How does a binder hold on to a helical surface where leucines, alanines and a methionine lie among charged side chains? It must cover the greasy patches without stranding a charge away from water. That is the problem posed by a luciferase domain-containing protein from Planotetraspora, and our binder is a 122-residue nanobody. Every structure and outcome here is computed, not measured.

Target sequence: MSVSGIARQSMASRVLKQLETWPECRTGTAVCGSGAGVSVGARQILHLHTGNEAELWLTVPLIERMRPALESAQQVALEPHRDWIGIRLDTEDDADLLVALFSLAIRTHDEAEPEPEMSECLAG

Starting nanobody: QVQLVESGGGMVQPGGSLRLSCAASGFPFNFFAMSWVRRAPGKGPEWVSTIGGVEGTTYYADSVKGRFTISRDNAKNTLYLQMNSLKPEDTALYYCARLIPTGLFGEIMDYWGQGTQVTVSS

Numbering runs sequentially along each chain, not by an antibody scheme. Every substitution is made in the binding loops (CDRs) of the template, the best design so far.

Q: With P28F and G103I, is the complex more or less stable?

A: Less stable, by prediction. In the template, P28 of CDR1 rests on target L97, and G103 of CDR3 grazes target W22, E24 and S103. The variant has no reliable pose, so we cannot apportion blame.

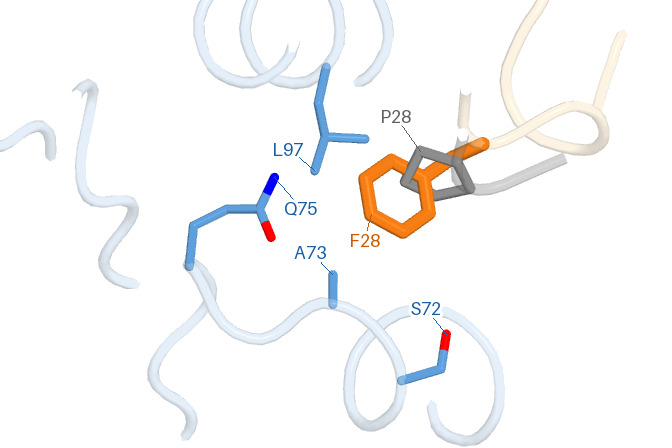
P28F near target Q75 and L97, with the old side chain gray, the new one orange and target residues blue. The close-ups each come from a single predicted structure, whose polar contacts are dashed; some don't hold up in repeat predictions, and the text doesn't count them.

Q: What do F32G and T102R do to affinity?

A: Predicted affinity decreases. Glycine removes a CDR1 ring that covers target D96, L97 and A100, while arginine replaces a CDR3 threonine with a backbone hydrogen bond to target W22. Either could be costly.

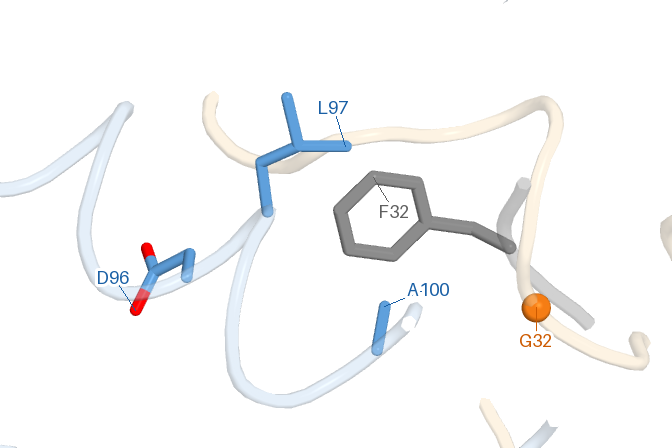
F32G beside target D96, L97 and A100.

Q: Do F31E and V54Q help or hurt binding?

A: They hurt in the model. F31 of CDR1 lies against target M66, A69, L70, L97 and L101, and V54 of CDR2 against target R65, M66 and L104. Polar replacements probably suit this largely hydrophobic surface poorly.

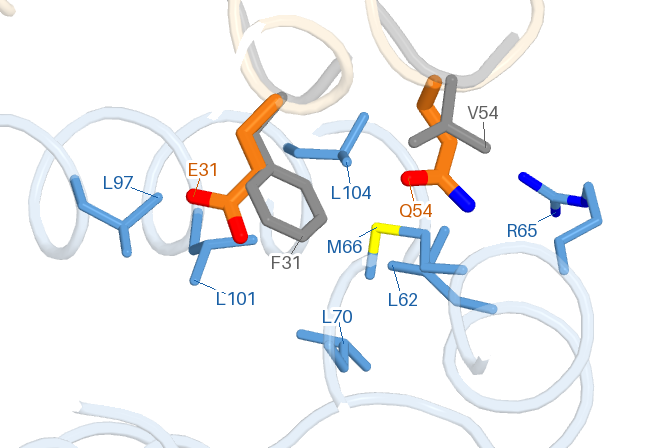
F31E and V54Q, laid onto the template's pose, near target R65, M66, L70 and L97.

Q: Is the design with P101S and T102I a better binder than the template?

A: No, it is predicted to be poorer. P101 of CDR3 nestles against target W22, V99, A100 and S103. Serine gives up proline's rigidity and nonpolar surface, though the neighbouring substitution may also matter.

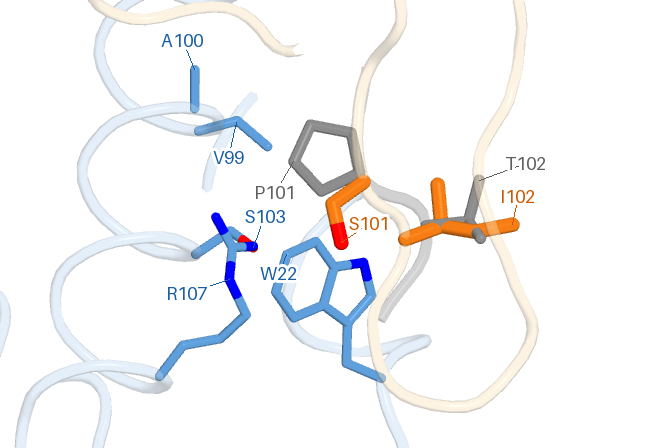
P101S and T102I, laid onto the template's pose, near target W22, V99 and S103.

Q: Does L104I tighten or loosen the complex?

A: Neither; the modelled complex is about as stable. Both isomers touch target E24 and I106 from CDR3. Isoleucine adds a backbone hydrogen bond to target R107 without evident benefit, so the template keeps leucine.

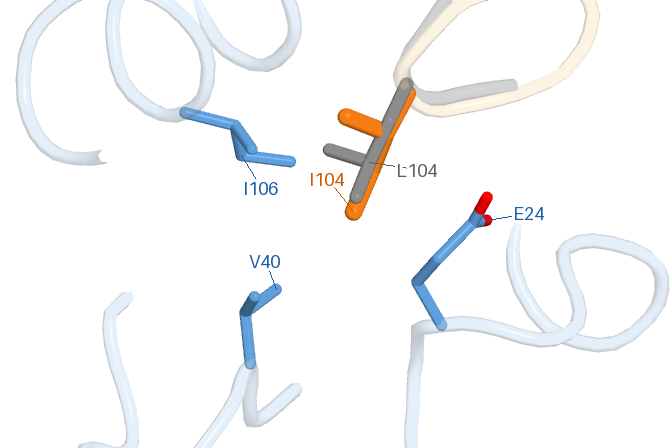
L104I beside target E24, V40 and I106.

Q: Would F31Y and T102A help or hurt the interaction?

A: Hurt, the prediction says. Tyrosine brings a hydroxyl to the target's hydrophobic patch around L70, and alanine trims the residue bonded to target W22. Their effects cannot be separated.

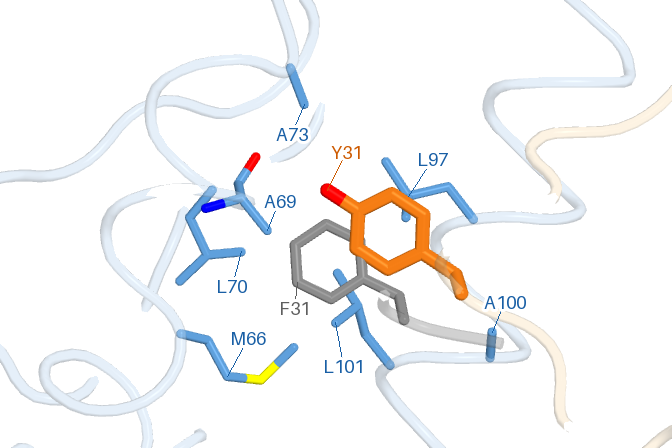
F31Y among target M66, L70, L97 and L101.

Q: If T102H goes in, is the complex more or less stable?

A: Less stable, as computed, with no dependable pose. The template's hydrogen bond to target W22 involves backbone, so the contacts do not readily explain this. Perhaps threonine supports the loop shape that bond needs.

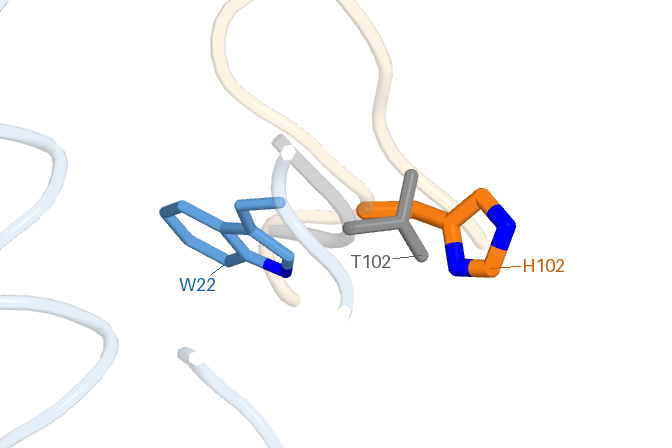
T102H beside target W22.

Q: How does F31N affect affinity?

A: Affinity is expected to fall. With F31 changed alone, we can attribute the loss to this position. A small polar amide probably cannot replace a ring that touches five nonpolar target residues.

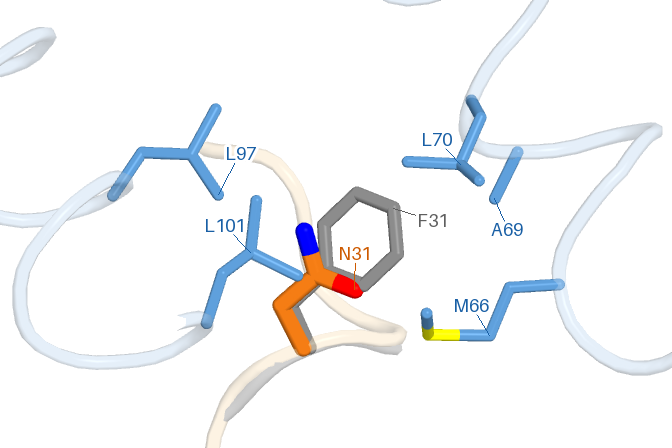
F31N, laid onto the template's pose, among target M66, A69, L70, L97 and L101.

Q: Does G103L hurt or help binding?

A: It hurts predicted binding. Glycine only brushes target W22, E24 and S103, but light contact need not mean spare room. The loop may also need backbone angles that glycine adopts most easily.

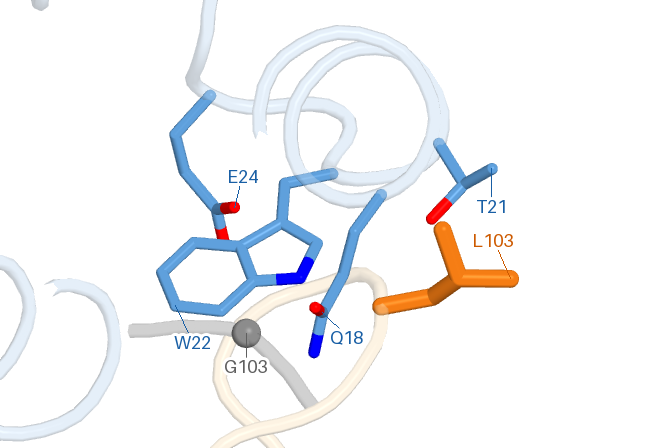
G103L, laid onto the template's pose, near target Q18, T21, W22 and E24.

Q: Does P101L make a better binder than the template?

A: No, a poorer one in the model. Leucine is also nonpolar, so greasiness alone seems insufficient against target W22, V99 and A100. Proline's compact, constrained ring may be what counts.

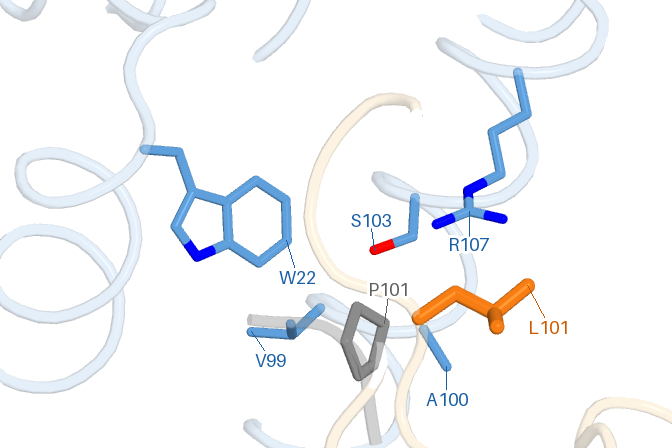
P101L near target W22, V99, A100 and S103.

Q: Is the complex tighter or looser with G103M?

A: The computed complex loosens. Methionine is unbranched and flexible, yet it too loses to glycine beside target W22 and E24, suggesting that bulk of any shape is unwelcome.

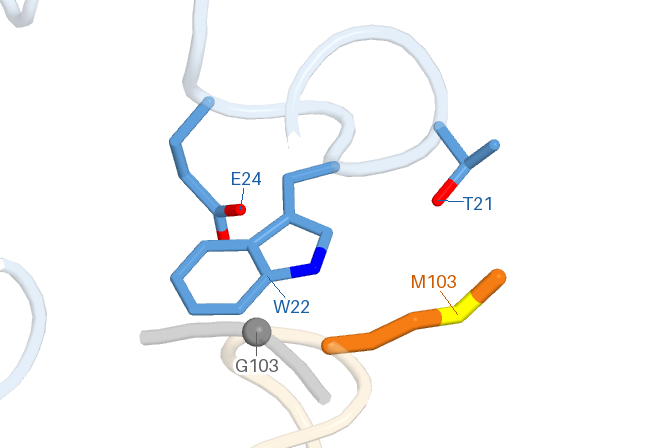
G103M beside target T21, W22 and E24.

Q: Would F31L with L104Y help or hurt?

A: The pair hurts the predicted interaction. Leucine offers the target's hydrophobic patch less surface than phenylalanine, while tyrosine adds bulk near target E24 and I106. Without a trustworthy pose, either explanation remains open.

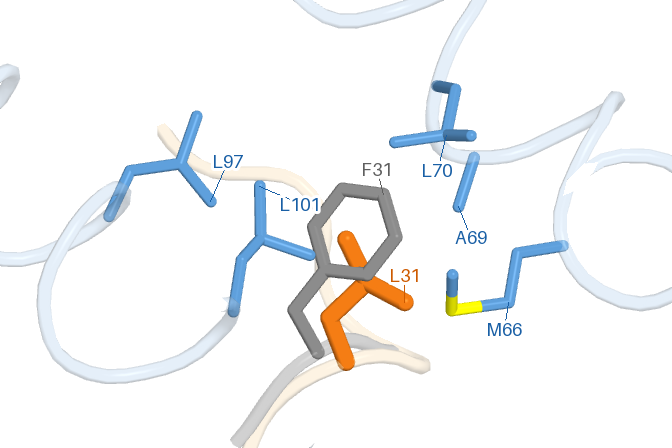
F31L among target M66, A69, L70, L97 and L101.

Q: Does T102R alone make the complex more or less stable?

A: Less stable, by prediction, even with binder F32 intact. Like histidine, arginine is larger than threonine and may disturb the loop where it bonds to target W22.

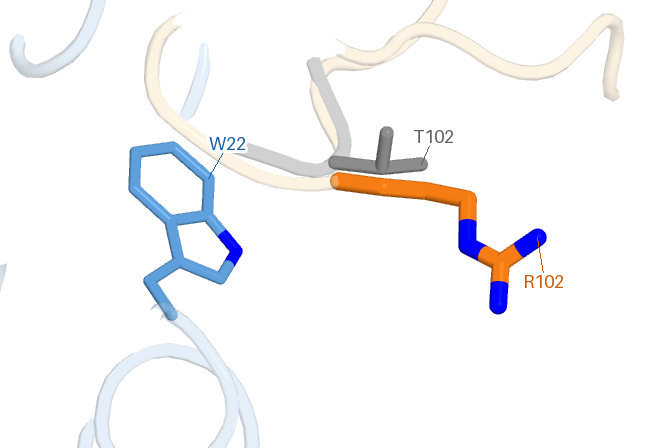
T102R beside target W22.

Q: What is the effect of P28N on affinity?

A: Predicted affinity increases greatly. Asparagine keeps proline's contact with target L97 and adds a hydrogen bond to target Q75, which proline's side chain cannot make. That bond, or a freer CDR1 backbone, may explain the gain. The template now carries N28.

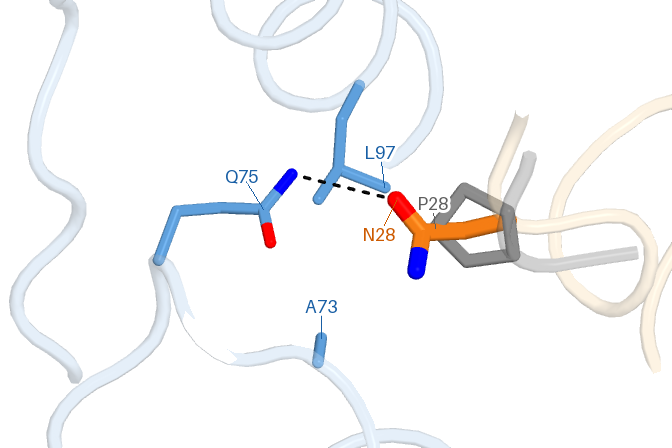
P28N near target A73, Q75 and L97.

Q: Does P101Y help or hurt binding?

A: It hurts predicted binding badly, leaving no convincing pose. As with serine and leucine, we give up proline's fit against target W22, V99, A100 and S103, and a large aromatic ring may crowd the site as well.

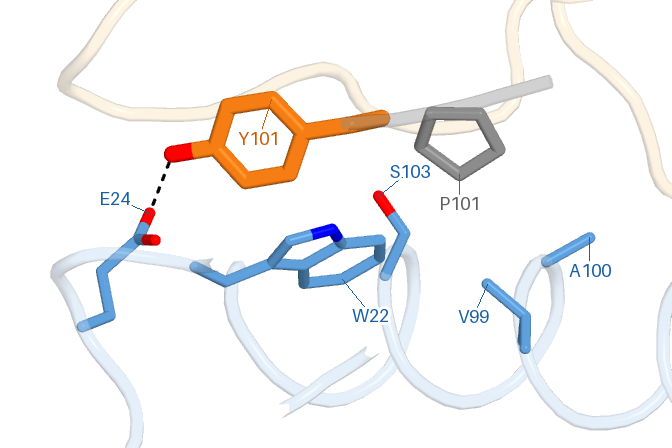
P101Y near target W22, V99, A100 and S103.

Q: Is the L104K design a better binder than the template?

A: Yes, it is predicted to be better. In this template, leucine touches target E24, I106 and R107, with backbone hydrogen bonds to E24 and R107. Lysine keeps all but the R107 bond and adds a salt bridge to target D110. Its long chain plausibly preserves the packing while delivering a charge. Binder G103 also gains a backbone hydrogen bond to target S103, and binder F105 meets target R107. K104 joins the template.

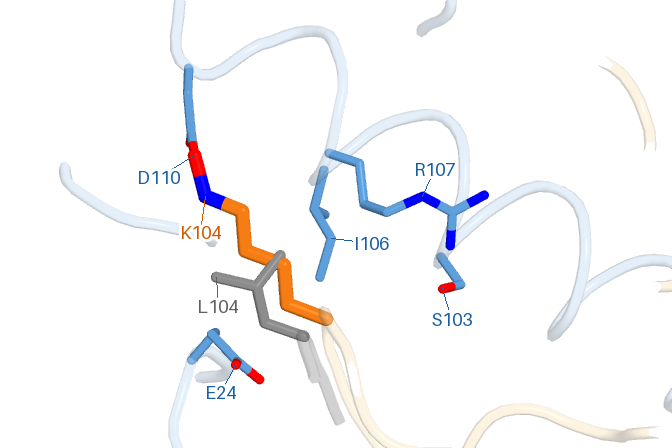
L104K near target E24, I106, R107 and D110.

Q: Do G103Y and K104H tighten or loosen the complex?

A: They loosen the modelled complex greatly. Tyrosine leans on target T21 and W22 but loses the bond to target S103. Histidine touches only target P23, giving up lysine's salt bridge, hydrogen bond and packing, and binder F105 leaves target R107. The loop appears displaced, though we cannot say by which substitution.

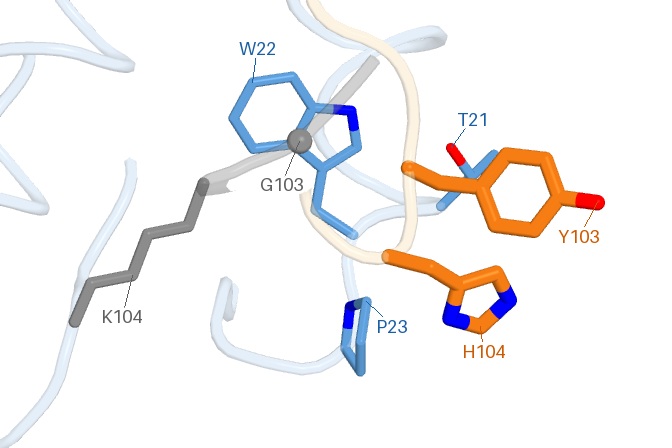
G103Y and K104H near target T21, W22 and P23, with the template laid onto the new pose.

Q: Would N30V and V54F help or hurt the interaction?

A: Help, according to the model, and both enter the template. In CDR1, valine keeps asparagine's contact with target A69, plausibly a better nonpolar match. In CDR2, phenylalanine touches target R65 and M66, where valine touches M66 and L104. Binder F31 now reaches target L104, and binder E107 forms a salt bridge with target R107. Meanwhile, binder P101 loses target A100, and binder T102 and G103 lose their backbone hydrogen bonds. Neither substitution can claim the net gain alone.

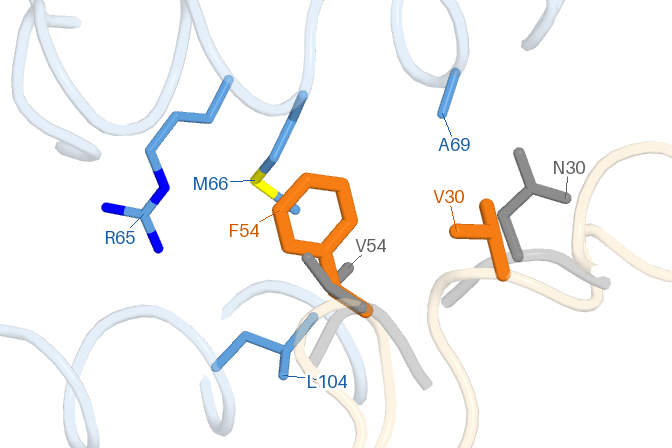
N30V and V54F near target R65, M66, A69 and L104.

The best design overall carries P28N, N30V, V54F and L104K. Its interface is modelled with confidence, and it is predicted to bind far better than the start.

Final nanobody: QVQLVESGGGMVQPGGSLRLSCAASGFNFVFFAMSWVRRAPGKGPEWVSTIGGFEGTTYYADSVKGRFTISRDNAKNTLYLQMNSLKPEDTALYYCARLIPTGKFGEIMDYWGQGTQVTVSS

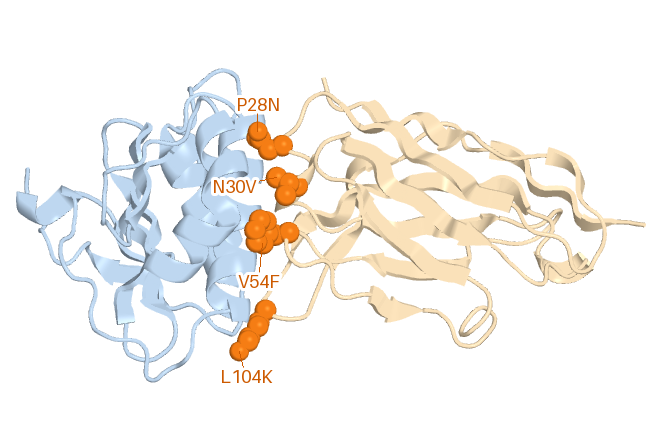
The whole final complex, target pale blue and binder pale orange, with side chains that differ from the start as orange spheres.

What, then, does this target want? The predictions favor a hydrophobic centre, with binder F31 against target M66, A69, L70, L97, L101 and L104, and binder F32 over target D96, L97 and A100. Beside them, the binder's nonpolar V30 and aromatic F54 are favored as a pair. Asparagine is preferred to proline at binder position 28, and lysine to leucine at 104, although their respective bonds to target Q75 and D110 are absent from the final model, so those explanations stay tentative.

Around this centre, binder E55, R98 and E107 pair with target R65, D96 and R107, while binder D110 sits near the like charge of target D96. None of these binder positions is varied here.

In CDR3, the predictions favor keeping the compact run of P101, T102 and G103. They argue against larger side chains anywhere in that run, and against trading the ring of binder F31 for a small polar group.